# Designing a nanobody against a Thermosyntropha redox disulfide domain protein

The target is the hybrid cluster protein-associated redox disulfide domain-containing protein from Thermosyntropha.

Target sequence, possibly a single domain: MLNKEMLVVDVVEKFPCTEEVFKKYEEKAGNCIMCSHLFNTLEAVSRDYGLDLEQFMQDLEQSIKKGERVIF

Starting nanobody, numbered sequentially along the chain: EVQLQASGGGFVQPGGSLRLSCAASGATFNALAVGWFRQAPGKEREFVSAIIFGEGDTHYYADSVKGRFTISRDNSKNTVYLQMNSLRAEDTATYYCAWIFRDGSGRLVFYWGQGTQVTVSS

Folding the sequences together gives this model.
């Protein structure tokens, strides 16, 4: 389970599949989250980009579950 | 391919200073960032400090090291430094640098140094 206080870098390193979620939000924001906020918490990303933190966290957790189902 | 050379660790008394270096060689494409992490025996690896490269570099520090550690770089040598002042026993750990790149598909690629031991003891 993810924690809002986790750093983006730690999330991506541990769960590489989450990069696709960050890319989706980067396209909407027009800014590279993994470039500018790599060492910021998930909560800080949601605050700085005006994201719904709960939805953001849910999207990341779903990408992790999808990655686990693809790996047999 | 990127090759990393980390150095500067050692044994020091509390209140002392050390300077860690992490030099990269090989492929010359622009790095996104360099991070310093540390791991003490029986503990999980933790973030220490990082620099994100840009027109103006952005510096990050864990709360436990703010005001005591300074991250910097020398572009002419492809080297990132961690100046560690006012060292304490709790800073004892193996320190790892990671050079972080973004590949052509937009994925993060991490290159890890071998680790350098820092021991702070009276």
């Amino acid at each position: 389970m993810l924690n809002k206080e986790m750093l983006v870098v730690d999330v991506v390193e541990k769960f590489p599949c989450t990069e696709e979620v960050f890319k989706k939000y980067e396209e909407k924001a027009g800014n590279c989250i993994m470039c500018s906020h790599l060492f910021n918490t998930l909560e800080a990303v949601s605050r700085d980009y005006g994201l719904d933190l709960e939805q953001f966290m849910q999207d990341l957790e779903q990408s992790i579950k999808k990655g686990e189902r693809v790996i047999f | 391919e990127v090759q990393l050379q980390a150095s500067g660790g050692g044994f020091v008394q509390p209140g002392g200073s050390l300077r860690l270096s992490c030099a990269a060689s090989g492929a010359t494409f622009n790095a996104l960032a360099v991070g310093w992490f540390r791991q003490a025996p029986g503990k999980e690896r933790e973030f220490v400090s990082a620099i994100i490269f840009g027109e103006g570099d952005t510096h990050y520090y864990a709360d436990s090291v703010k005001g005591r550690f300074t991250i910097s770089r020398d572009n002419s040598k492809n080297t990132v430094y961690l100046q560690m002042n006012s060292l304490r026993a709790e800073d004892t750990a193996t320190y790892y640098c990671a050079w972080i790149f973004r590949d052509g598909s937009g994925r993060l690629v991490f290159y890890w140094g071998q680790g350098t031991q820092v021991t702070v003891s009276s």

All structures and outcomes here are computed predictions, not laboratory measurements.

## Trial 1: R102W

What happens when R102, in the binder's CDR3, becomes tryptophan?

Result: The design is predicted to bind better. Arginine forms a salt bridge with target E26 and rests against C35. Tryptophan gives up the bridge but covers target C32, M34 and C35, and its broad ring probably suits these sulfur-containing residues. Elsewhere, binder G106 gains a backbone hydrogen bond to target K23, while binder L108 loses touch with target V12. R102W enters the working design.

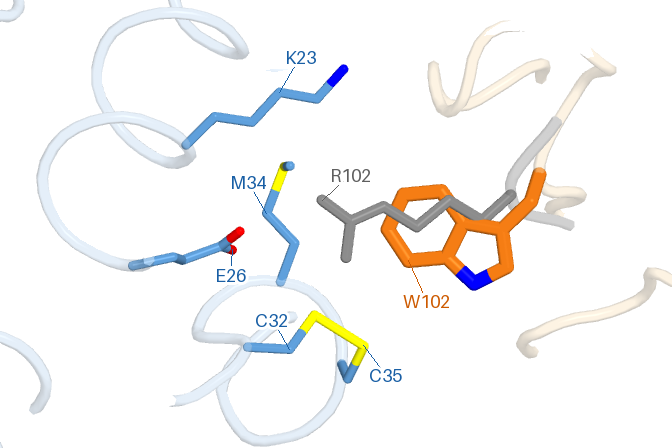
R102W with target K23, E26, C32, M34 and C35, showing the old side chain in gray, the new in orange and target residues in blue. Only one of the repeated predictions is pictured each time, with dashes for its possible hydrogen bonds; some don't hold up in repeat predictions, and the text doesn't count them.

## Trial 2: T58K

Does a positive charge at T58, in the binder's CDR2, make a difference?

Result: Predicted binding is about the same. Neither threonine nor lysine touches the target steadily, so the charge seems to have no partner. T58 stays.

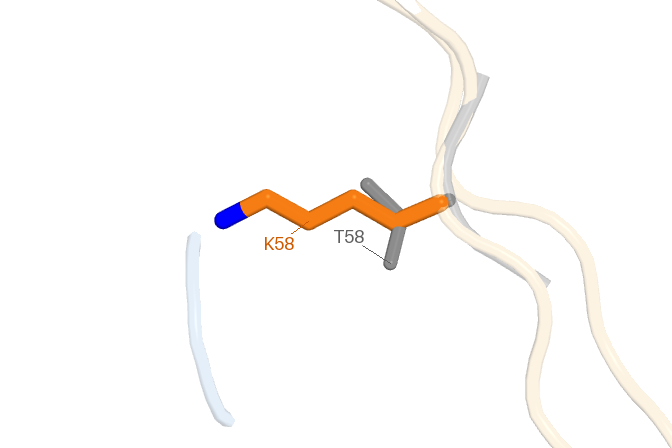
T58K, with no target residue near enough to draw.

## Trial 3: F101L

What if the binder's CDR3 residue F101 shrinks to leucine?

Result: The modelled interaction gets stronger. Neither side chain has a lasting contact with the target, so the contacts do not explain the gain. An indirect effect on the loop's shape is possible. F101L joins R102W in the working design.

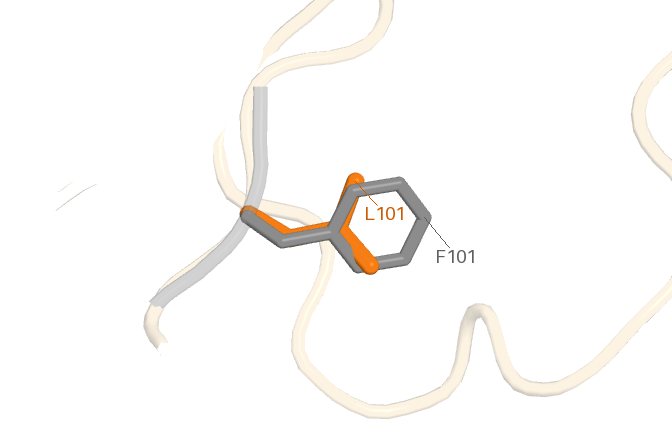
F101L, with no target residue within drawing range.

## Trial 4: R107H

How does histidine fare in place of the binder's R107, in CDR3?

Result: The mutation is predicted to be harmless, though no help. Arginine pairs with target E20 but also lies near the positive K23, so attraction and repulsion may partly cancel. Histidine trades both for a hydrogen bond to target E19. R107 remains.

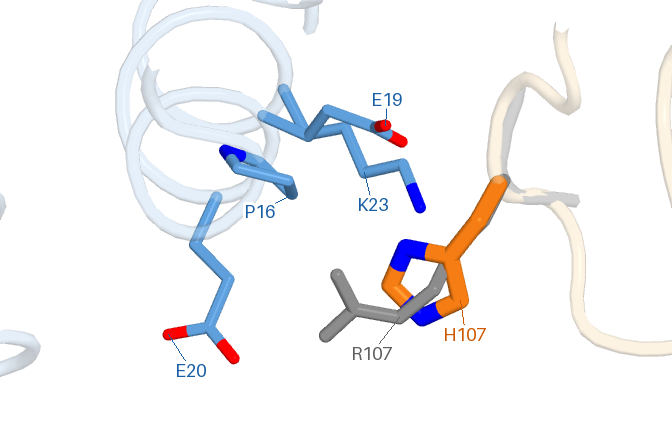
R107H beside target P16, E19, E20 and K23.

## Trial 5: R107K

And lysine, which keeps the positive charge at binder position 107?

Result: Little change in affinity is expected. Lysine only grazes target E19, E20 and K23, which suggests that arginine's salt bridge adds little overall. The mutation is not kept.

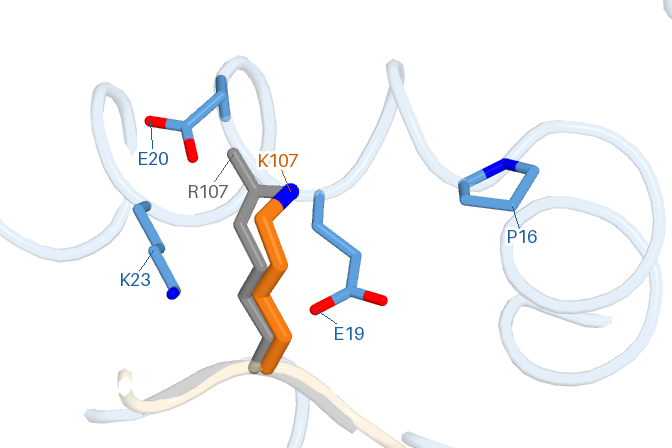
R107K with target P16, E19, E20 and K23.

## Trial 6: W102F

Can phenylalanine, a smaller aromatic, stand in for the binder's W102?

Result: This variant is predicted to bind worse. Phenylalanine still meets target M34 and C35 but no longer reaches C32. Binder L108 regains target V12 and binder R107 is no longer close to target K23, yet these shifts apparently fail to compensate. The larger ring's reach seems to matter, and W102 stays.

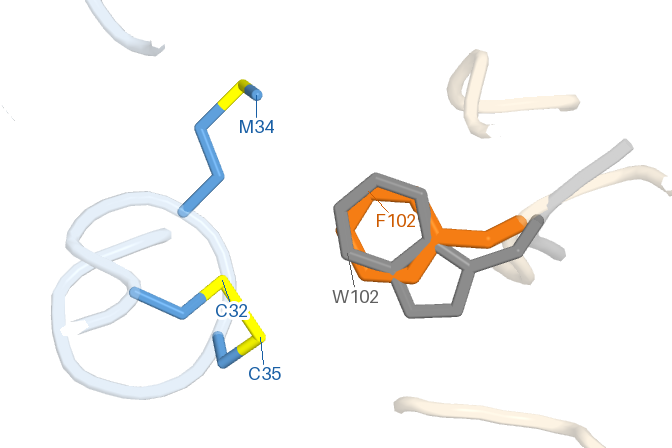
W102F against target C32, M34 and C35.

## Trial 7: G106T

What does adding a threonine side chain at the binder's G106 do in CDR3?

Result: It is expected to reduce affinity. Glycine's backbone hydrogen bond to target K23 gives way to simple packing against that residue. Binder L108 also stops packing against target E19, and binder R107 is no longer near target K23. Glycine may allow a loop shape that branched threonine resists, and it is retained.

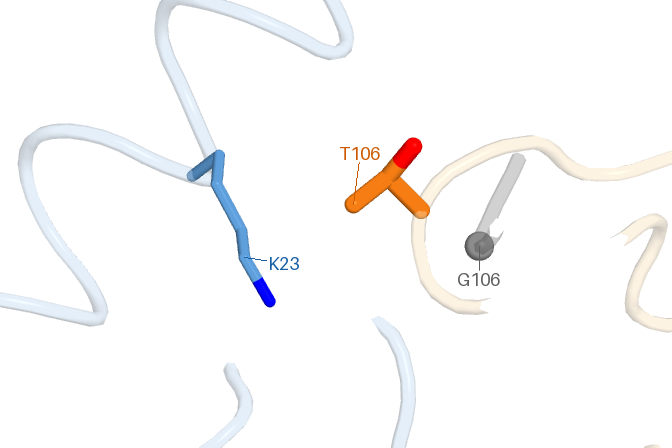
G106T next to target K23.

## Trial 8: I100N

What follows when the binder's I100, in CDR3, becomes the polar asparagine?

Result: The modelled interaction gets much weaker. Isoleucine nestles against target L38 and F39, whereas the variant cannot be placed reliably on the target. Those hydrophobic side chains offer an amide no hydrogen-bond partners, a likely reason for the loss. I100 stays.

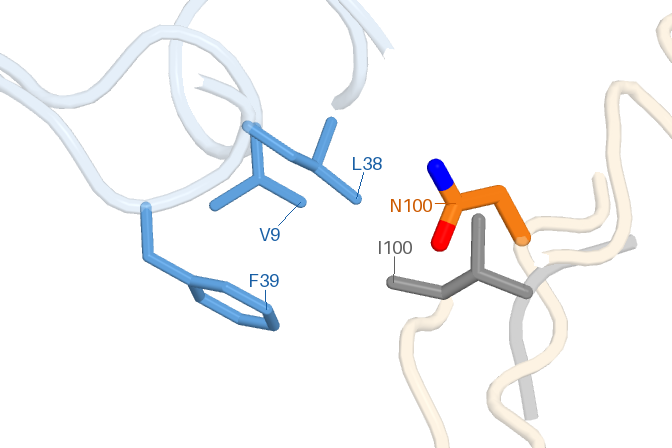
I100N with target V9, L38 and F39.

## Trial 9: S105W

Does a bulky tryptophan at the binder's S105, in CDR3, change things?

Result: Predicted binding holds roughly level. Serine and tryptophan both merely brush target K23, so the extra bulk appears to find no surface to cover. The working design keeps serine.

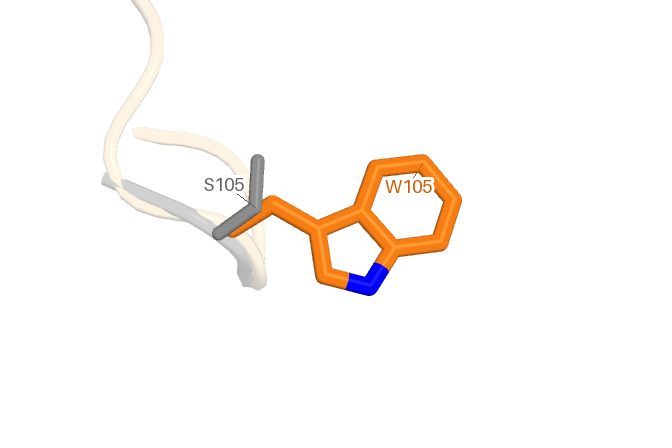
S105W, with no target residue close enough to show.

## Trial 10: F110M

How does flexible methionine compare with F110, late in the binder's CDR3?

Result: The swap is predicted to be harmful. Phenylalanine lies across V9, V12 and E13 on a target helix. Methionine keeps V9 and E13 but misses V12, suggesting that a flat ring fills this site more fully. F110 is retained.

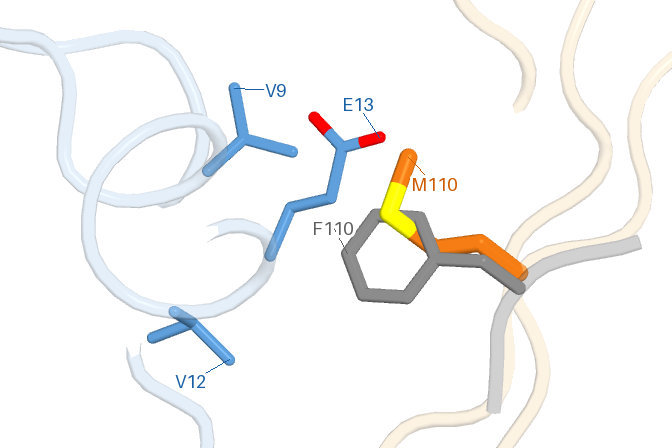
F110M against target V9, V12 and E13.

## Trial 11: F110Y

What about tyrosine, which adds a hydroxyl to the binder's F110 ring?

Result: The design is predicted to bind far worse. Tyrosine holds on to target E13 but loses V9 and V12, and the binder's framework residue F37 also loses target V9. The hydroxyl may be too bulky or too polar for this spot, displacing the ring. The mutation is dropped.

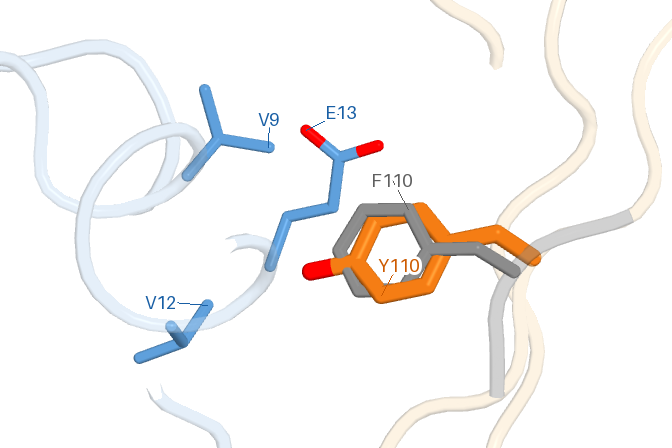
F110Y with target V9, V12 and E13.

## Trial 12: F110I

How does branched, hydrophobic isoleucine do at binder position 110?

Result: Affinity is expected to fall. Isoleucine touches only target E13, and binder F37 again parts from target V9. A new hydrogen bond from binder Y60 to target N40 does not appear to cover the loss. Hydrophobicity alone seems insufficient here, and F110 stays.

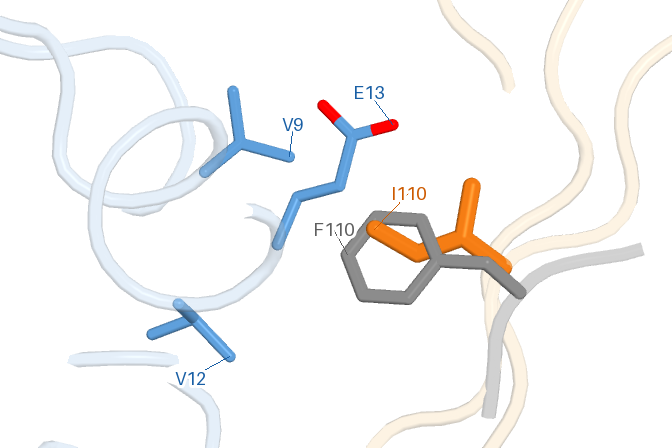
F110I beside target V9, V12 and E13.

## Trial 13: I52K

What happens with lysine in place of I52, in the binder's CDR2?

Result: The mutation is predicted to be very harmful. Isoleucine is among the binder residues surrounding target F39, and with lysine no dependable binding arrangement emerges. Burying a charge in that largely hydrophobic cluster is probably costly. I52 remains.

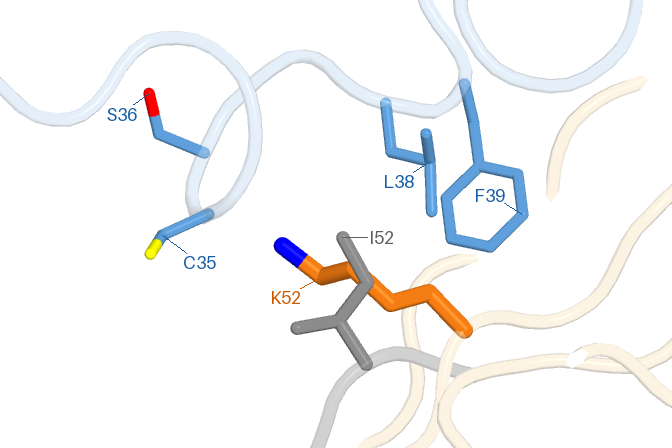
I52K near target C35, S36, L38 and F39.

## Trial 14: R107S

Does a small, polar serine at the binder's R107 alter the picture?

Result: The modelled interaction is about as strong as before. Serine exchanges the salt bridge with target E20 and the closeness to K23 for a hydrogen bond to E19, while binder L108 stops packing against target E19. These changes seem to balance, and arginine stays.

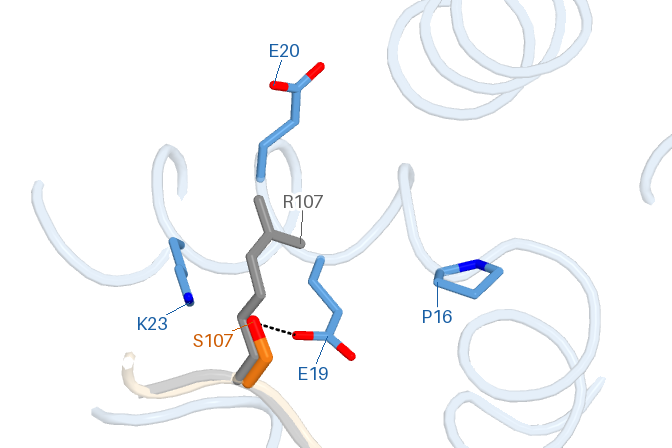
R107S with target P16, E19, E20 and K23.

## Trial 15: F110A

What if the binder's F110 is trimmed to alanine?

Result: A large drop in affinity is expected. The ring that covers target V9, V12 and E13 is gone, and the variant's position on the target becomes uncertain. As with the other replacements, phenylalanine's particular shape appears to matter. It is kept.

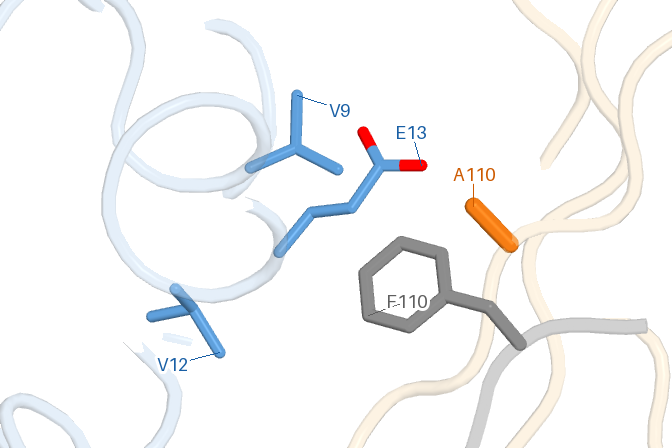
F110A with target V9, V12 and E13.

## Trial 16: R107A

And what if the binder's R107 is trimmed to alanine?

Result: The effect on binding is predicted to be neutral. Alanine only skims target E19 and K23 and makes no salt bridge. Together with histidine, lysine and serine, it suggests that this side chain contributes little on balance. The working design is unchanged.

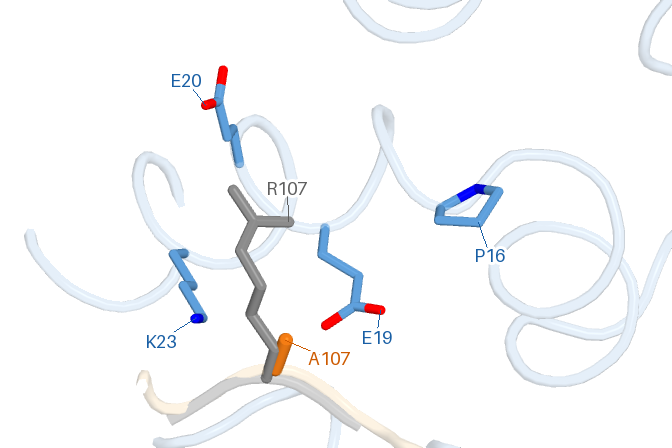
R107A near target P16, E19, E20 and K23.

## Trial 17: G56N

How does asparagine fare at G56, in the binder's CDR2?

Result: Predicted binding hardly moves. Neither residue makes a persistent contact with the target, and the loop seems to accommodate the added side chain. G56 stays.

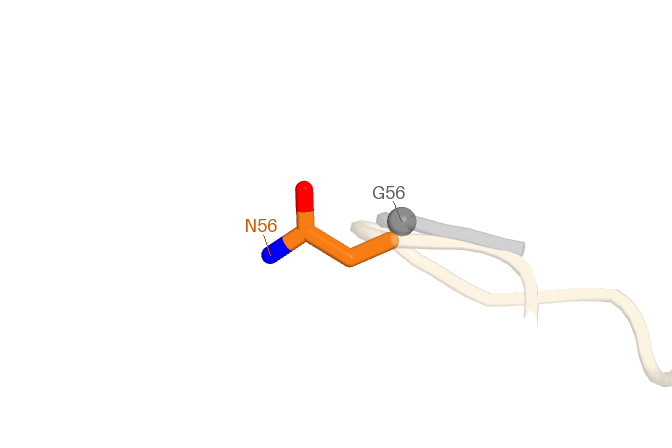
G56N, with no target residue near enough to appear.

## Trial 18: L108G

What comes of replacing the binder's L108, in CDR3, with glycine?

Result: The variant is predicted to bind much worse. Leucine packs against target E19 and hydrogen-bonds to it through the backbone, while the glycine variant settles on no reliable placement. Glycine could still make a backbone bond, so lost packing or a floppier loop is the likelier cause. L108 stays.

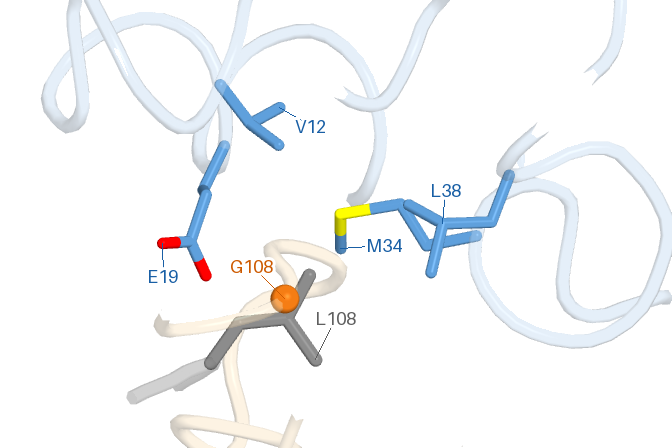
L108G, overlaid on the working design's pose, with target V12, E19, M34 and L38.

## The final design

The best design carries R102W and F101L. It is predicted to bind far better than the starting nanobody, with moderate confidence in the modelled interface.

Final sequence: EVQLQASGGGFVQPGGSLRLSCAASGATFNALAVGWFRQAPGKEREFVSAIIFGEGDTHYYADSVKGRFTISRDNSKNTVYLQMNSLRAEDTATYYCAWILWDGSGRLVFYWGQGTQVTVSS

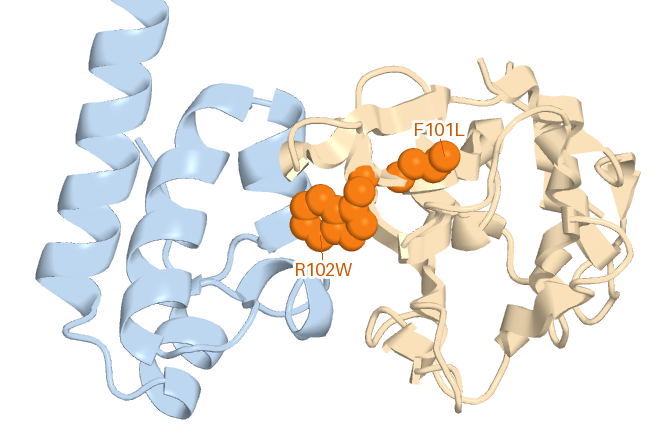
The final complex, with the target in pale blue, the binder in pale orange and side chains that differ from the start as orange spheres.

## What this target wants from a binder

The predictions favor well-fitted hydrophobic side chains at three patches. Target L38 and F39 suit nonpolar partners, with binder I100 against both and I52 against F39. The helix bearing target V9, V12 and E13 prefers phenylalanine at binder position 110 over every alternative tried. Target C32, M34 and C35 prefer tryptophan at binder position 102 over arginine or phenylalanine.

Binder A33, F47, A50 and Y60 also surround target F39, and binder R45 and W112 meet target E13, though no trial tests these residues.

Within the binder's CDR3, the predictions also favor G106 and L108, which engage target K23 and E19, and leucine over phenylalanine at 101, for reasons the contacts leave open. Binder positions 56, 58, 105 and 107 tolerate the mutations tried, without gain.

For predicted affinity, avoid polar or charged side chains facing target L38 and F39, a hydroxyl or a missing ring at binder position 110, threonine at 106 and glycine at 108.